The target was limonene-1,2-epoxide hydrolase from Acetobacteraceae.

Target sequence: MSDAGETVRQFVASFEQRDADLLGTSFDDAIVFSNHGAPEVRGKENVVQVWKRVFETFAQVRFETIHQAVNGAIVLAEQIHHLALPGRESAPIPNMATYEVRNGRIVLWHDYSDGQSARAALNATKPLAASQS

Starting nanobody, numbered sequentially: QVQLVESGGGLVQPGGSLRLSCVASGFNFLFLATNWFRQAPGKEREFVAGVSLSADRKYYADSVKGRFTVSRDDAKNTVYLQMNSLKPEDTGVYYCKRGYLFSPDDLWGQGTQVTVSS

The predicted pose of the binder on its target:
Amino acid sequence: MSDAGETVRQFVASFEQRDADLLGTSFDDAIVFSNHGAPEVRGKENVVQVWKRVFETFAQVRFETIHQAVNGAIVLAEQIHHLALPGRESAPIPNMATYEVRNGRIVLWHDYSDGQSARAALNATKPLAASQS
Amino acid sequence: QVQLVESGGGLVQPGGSLRLSCVASGFNFLFLATNWFRQAPGKEREFVAGVSLSADRKYYADSVKGRFTVSRDDAKNTVYLQMNSLKPEDTGVYYCKRGYLFSPDDLWGQGTQVTVSS
């Protein structure tokens, strides 16, 4: 049976496809997205645009769920966000996320991550093997 | 509220130097590429220099290569533009433009005036 936890699980798994319009199919029209400390992004079109920029920036985006807890419409998830800059290996970036799901659509999504630690992890990555032909 | 503030502009004689700063205030964001642009009176805004999220990728307009250096201090959320051997044609308002991970648009600063004249 589909529920809030399954909705979030399917949404999180879809990031690896790097398709922001696909992500948009999971959003309520009035979704609110924020990374803690950053301004809120309101509305499906605006959140899709944010993720288009993310997918343009990174060659790989994969969200790994470590733990997930569900209370009614609220989902809490501990995740590792695996991000790779072009030509480089991916960096594991710890993330906590909260979601509220209504009618099978995400209405609220708040991420918690540390931008300074994320930058350090990305800068420490190794280049991918250059001899690949 | 996230804001970009440029500073370090001023009046300088030809051959002089200035260091511009682009400081981001607000919360601890993952800032993406940072680019400097300039606009002379009556002209279009033009690219000057930039640094990508990866600090080993820096870019310069041909007109400033060898004279200008972009650098970054991530602990202070600051990007610098060191301008050496300044010429009258470098005169203009200098703007920084920074993307950050969870914004649909880039941020622009308000600009800092650089005037190179004898």

All structures and binding outcomes described here were predicted, not measured.

The first variant, p.Asn28Thr/p.Gly99Asp/p.Phe102Tyr, pushed predicted binding downward. In the starting binder, Asn28 hydrogen-bonded to target Asp114 and the Gln116 backbone, Gly99 grazed target Arg53, and Phe102 lay against target Phe33, Asn35 and Trp51. The variant could not be placed reliably, so no single swap could be blamed. The starting sequence remained the working design.

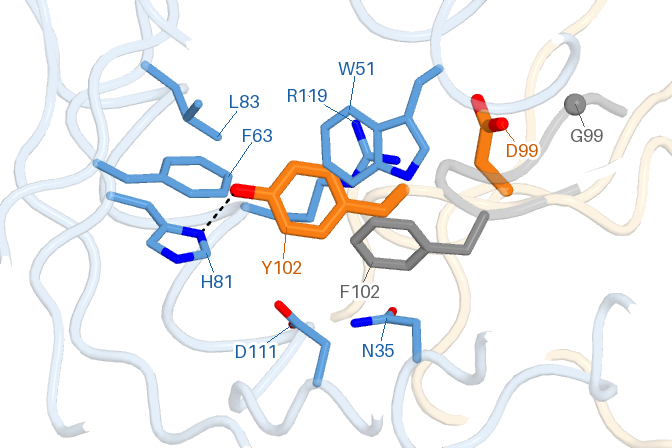
Swaps p.Gly99Asp/p.Phe102Tyr, with old side chains gray, new ones orange and target residues blue, including Asn35, Trp51 and Asp111. Each close-up shows one of several predicted models, with close polar atoms joined by dashes; the text follows the consensus of the predictions, so the two can differ.

The model indicated that p.Phe102Tyr alone left interface strength about the same. Tyrosine kept the ring's contacts with target Phe33, Asn35 and Trp51 and added Val50, while binder Asn28 lost its bond to target Gln116. The swap was not kept, but it suggested that the earlier decline involved the other two.

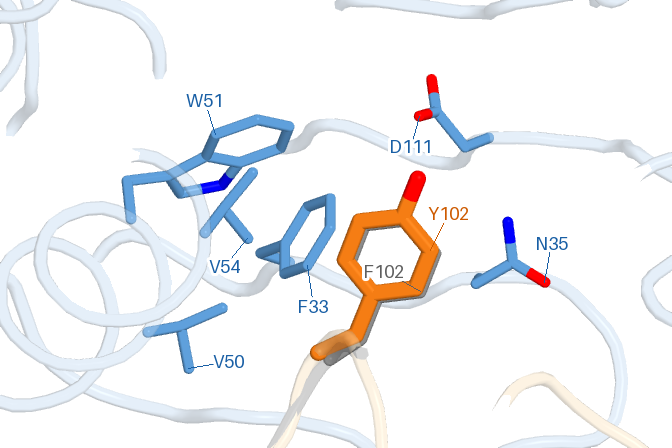
Swap p.Phe102Tyr with target Phe33, Asn35, Val50 and Trp51.

In CDR1, p.Phe31Tyr seemed to leave predicted affinity intact. Phenylalanine had only brushed target Arg119, whereas tyrosine rested against it. The closer contact brought no evident benefit, and the working design was unchanged.

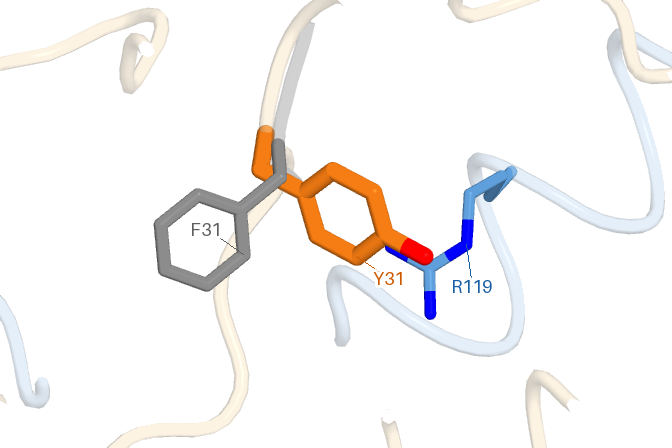
Swap p.Phe31Tyr with target Arg119.

The CDR3 variant p.Asp105Glu was classified as neutral for predicted affinity and set aside. The longer side chain preserved the negative charge but, like aspartate, made only marginal contact with target Arg53.

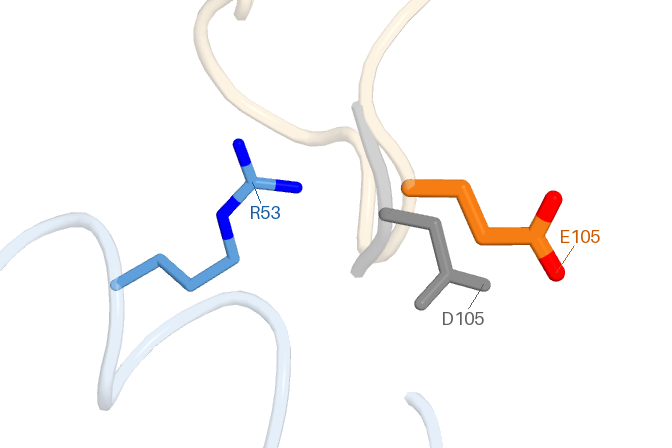
Swap p.Asp105Glu with target Arg53.

Together, p.Phe27Leu/p.Pro104Thr moved predicted binding upward and gave a new working design. Binder position 27 gave up its contact with target Gly37, while Thr104 retained proline's contact with target Val50 and added Gln49. Threonine, with both a methyl and a hydroxyl, may have suited this partly polar helical surface, although neither swap was tested alone.

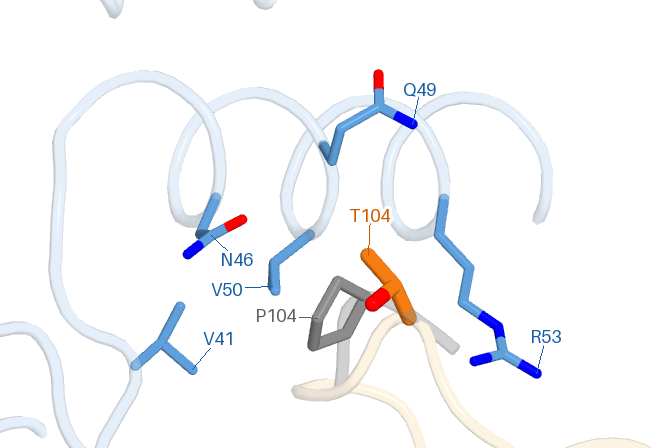
Swap p.Pro104Thr with target Asn46, Gln49 and Val50.

According to the model, p.Asp105Thr neither strengthened nor weakened the interface, and it was not adopted. Threonine stayed at the fringe of target Arg53, and binder Asn28 gained a bond between its backbone and that of target Gly115. A charge at binder position 105 thus appeared dispensable in this pose.

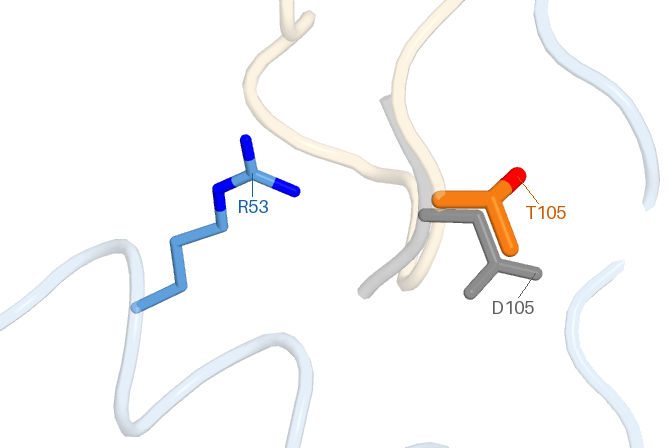
Swap p.Asp105Thr with target Arg53.

The CDR1 swap p.Leu32Ala appeared to enhance predicted affinity and was carried forward. Leucine had touched target Arg53 and Thr57; alanine reached only Arg53, and the binder shifted. Binder Ser103 gained a hydrogen bond to the backbone of target Pro39, and binder Asp105 settled against that proline. Binder Phe29 left target Ala38, and binder Asp106 lost its salt bridge to target Arg53. Removing bulk may have permitted a seating that outweighed these losses.

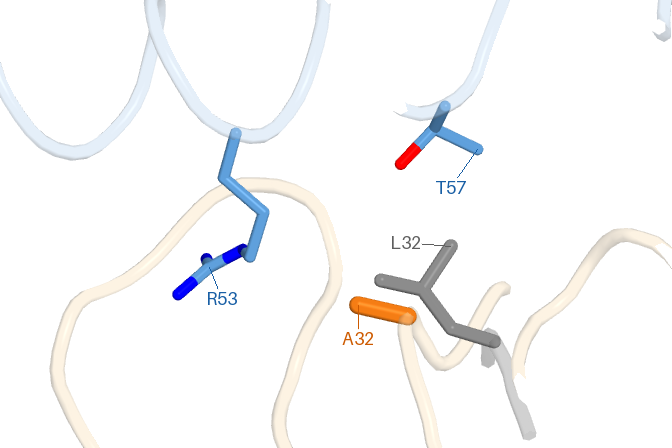
Swap p.Leu32Ala with target Arg53 and Thr57.

The prediction classified p.Leu27Phe/p.Phe29Ser/p.Phe102Tyr as affinity-enhancing, and it became the working design. Restored Phe27 and new Ser29 both hydrogen-bonded through their backbones to target Arg119. Ser29 also bonded to the backbone of target Gly37, where phenylalanine had merely rested, while Tyr102 kept the existing contacts with target Phe33, Asn35, Trp51 and Val54. Binder Asn28 traded contact with target Gln116 for a bond to the Gly115 backbone, and binder Leu30 left target Leu122. The added CDR1 hydrogen bonds plausibly helped, but no swap was isolated in this background.

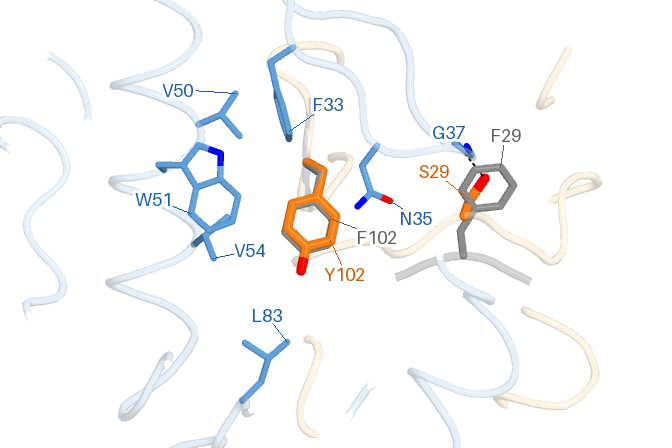
Swaps p.Phe29Ser/p.Phe102Tyr with target Phe33, Asn35, Gly37 and Trp51.

In CDR2, p.Lys58Thr drove predicted binding sharply downward and was discarded. Neither residue touched the target consistently, so direct contacts did not explain the drop. Elsewhere, binder Asn28 and Ser29 lost bonds to target Gly115 and Arg119, respectively. That arginine gained a salt bridge with binder Asp74 but also came near the like charge of binder Arg72, suggesting an unfavorable indirect rearrangement.

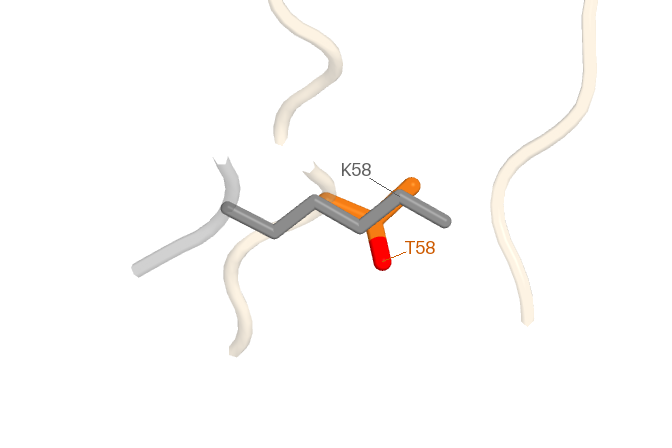
Swap p.Lys58Thr, with no target residue near enough to draw.

Modelling indicated that p.Phe31Trp/p.Thr104Leu/p.Asp105Glu left the interface about as strong as before. Trp31 newly reached target Arg119, Leu104 replaced glancing contacts with packing against target Asn46, Gln49 and Val50, and Glu105 stayed on target Pro39. Binder Asn28 also bonded to target Asp114 and Gln116, and binder Leu30 regained target Leu122. Additional contacts did not amount to a better design, and none of the swaps was kept.

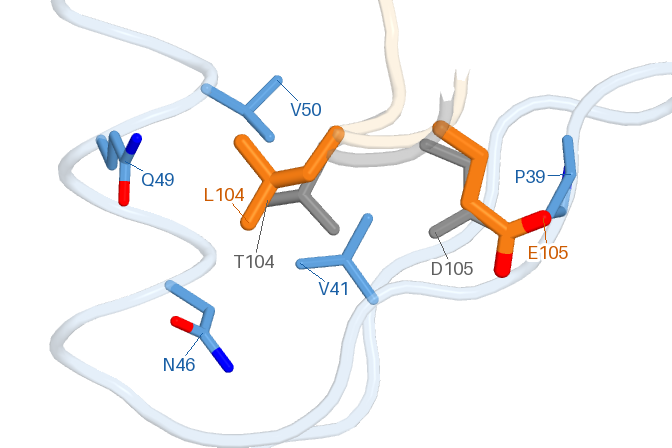
Swaps p.Thr104Leu/p.Asp105Glu with target Pro39, Asn46, Gln49 and Val50.

The combination p.Lys58Thr/p.Tyr100Gly/p.Asp105Glu seemed to diminish predicted affinity and was dropped. Gly100 preserved the backbone bond to target Arg53 but lacked the ring that had covered Ala38 and Pro39. Thr58 made no stable contact, and Glu105 remained on target Pro39. Among other rearrangements, binder Ser103 lost its bond to that proline and binder Ser29 gained one to target Asn35. Because p.Lys58Thr had been damaging alone, the decline could not be assigned to the missing ring.

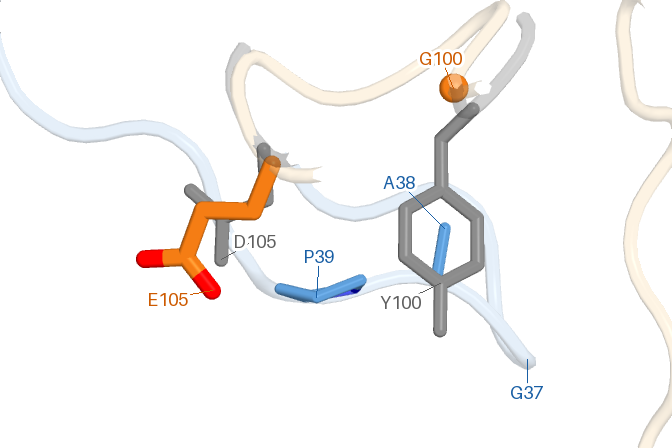
Swaps p.Tyr100Gly/p.Asp105Glu with target Gly37, Ala38 and Pro39.

The CDR2 variant p.Leu53Ser was classified as strongly reducing predicted affinity and was rejected. Leucine had nestled against target Thr57, Phe58 and Leu85, whereas the serine variant had no dependable placement. A small polar side chain probably could not cover this largely hydrophobic patch.

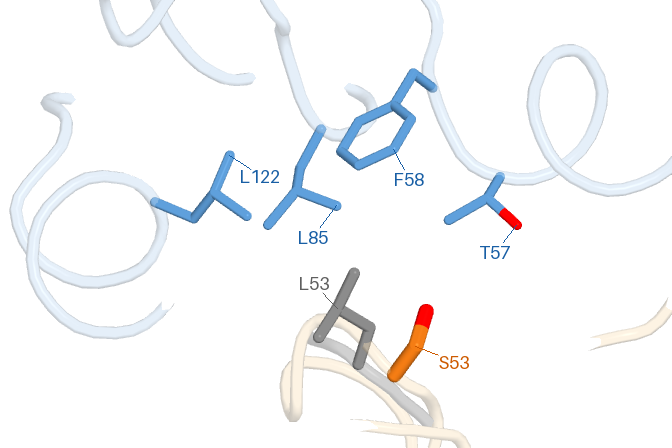
Swap p.Leu53Ser, overlaid on the working design's pose, with target Thr57, Phe58 and Leu85.

Taken together, p.Tyr102Phe/p.Thr104Leu sent predicted binding downward, and neither was retained. Phe102 touched the same target residues as tyrosine, and Leu104 again met target Asn46, Gln49 and Val50, but the binder moved. CDR1 made new contacts with target His36, Gly37 and Gln116, yet its Asn28 lost the bond to target Gly115, and its Ser29 and Leu30 lost interactions with target Arg119. Both positions had tolerated these residues in other backgrounds, so the cost may have arisen from the altered pose.

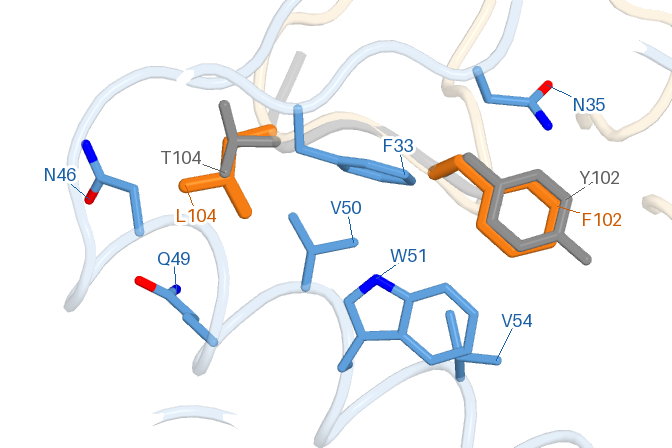
Swaps p.Tyr102Phe/p.Thr104Leu with target Phe33, Gln49, Val50 and Trp51.

In the model, p.Leu30Phe/p.Ser103Asn greatly weakened the interface, so the working design stood. Leu30 had leaned on target Arg119, while Ser103 had hydrogen-bonded to the target's Pro39 backbone and, through its own backbone, to target Arg53. The variant yielded no trustworthy pose. Either larger side chain might have crowded its site, but their effects were not separated.

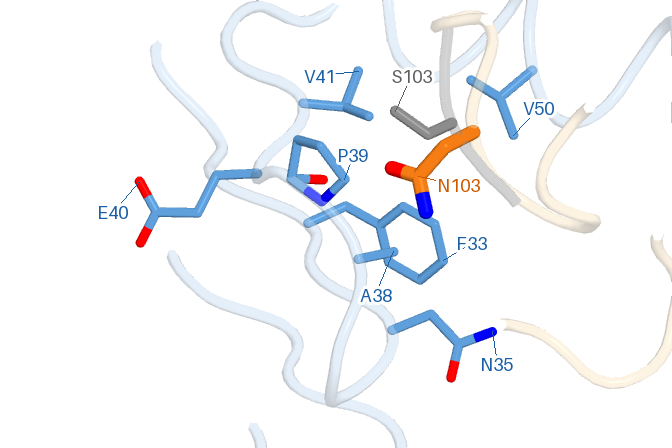
Swap p.Ser103Asn with target Ala38, Pro39, Glu40 and Val41.

The swap p.Tyr102Lys appeared to lower predicted affinity and was not adopted. Lysine still lay along target Phe33, Asn35 and Trp51 and formed a salt bridge with Asp111, but no longer reached Val54. Binder Ser29 and Asn77 gained hydrogen bonds to target Asn35 and Arg119, respectively. These gains probably failed to repay the cost of replacing a ring with a charge in mostly nonpolar surroundings.

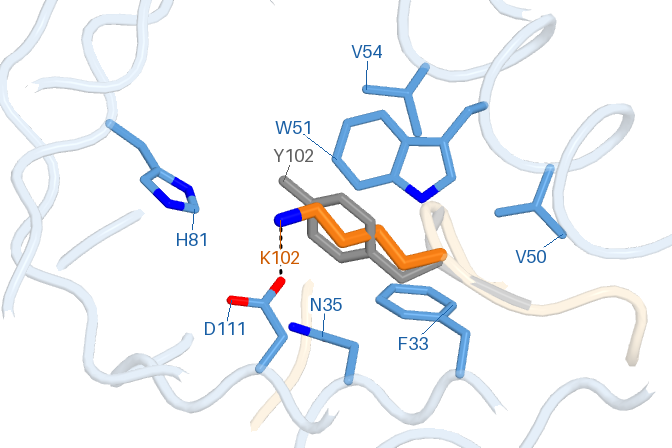
Swap p.Tyr102Lys with target Phe33, Trp51, Val54 and Asp111.

The best design overall carried p.Phe29Ser/p.Leu32Ala/p.Phe102Tyr/p.Pro104Thr, with position 27 returned to phenylalanine. It was predicted to bind far better than the starting nanobody, and its interface was modelled with moderate confidence.

Final sequence: QVQLVESGGGLVQPGGSLRLSCVASGFNSLFAATNWFRQAPGKEREFVAGVSLSADRKYYADSVKGRFTVSRDDAKNTVYLQMNSLKPEDTGVYYCKRGYLYSTDDLWGQGTQVTVSS

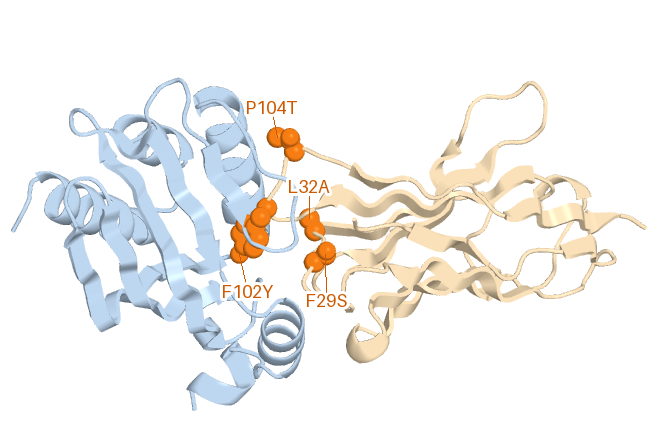
The whole final complex, with the target pale blue, the binder pale orange and side chains that differ from the start as orange spheres.

The predictions favored a binder with an aromatic ring at position 102 against target Phe33, Asn35, Trp51 and Val54, and with hydrophobic Leu53 and Leu101 around target Phe58. Small polar residues supplied hydrogen bonds to the target backbone: binder Asn28 to His36, Ser113 and Gly115, binder Ser29 to Gly37, and binder Ser103 to Pro39, which binder Tyr100 also covered. Target Arg53 and Arg119 were held largely by the backbones of CDR3 and CDR1, respectively. The predictions also favored a small residue at binder position 32, retention of Lys58 and, less separably, Thr104, while positions 31 and 105 were tolerant. They disfavored serine at 53, lysine at 102 and joint enlargement of 30 and 103, and they did not reliably reward extra packing or salt bridges.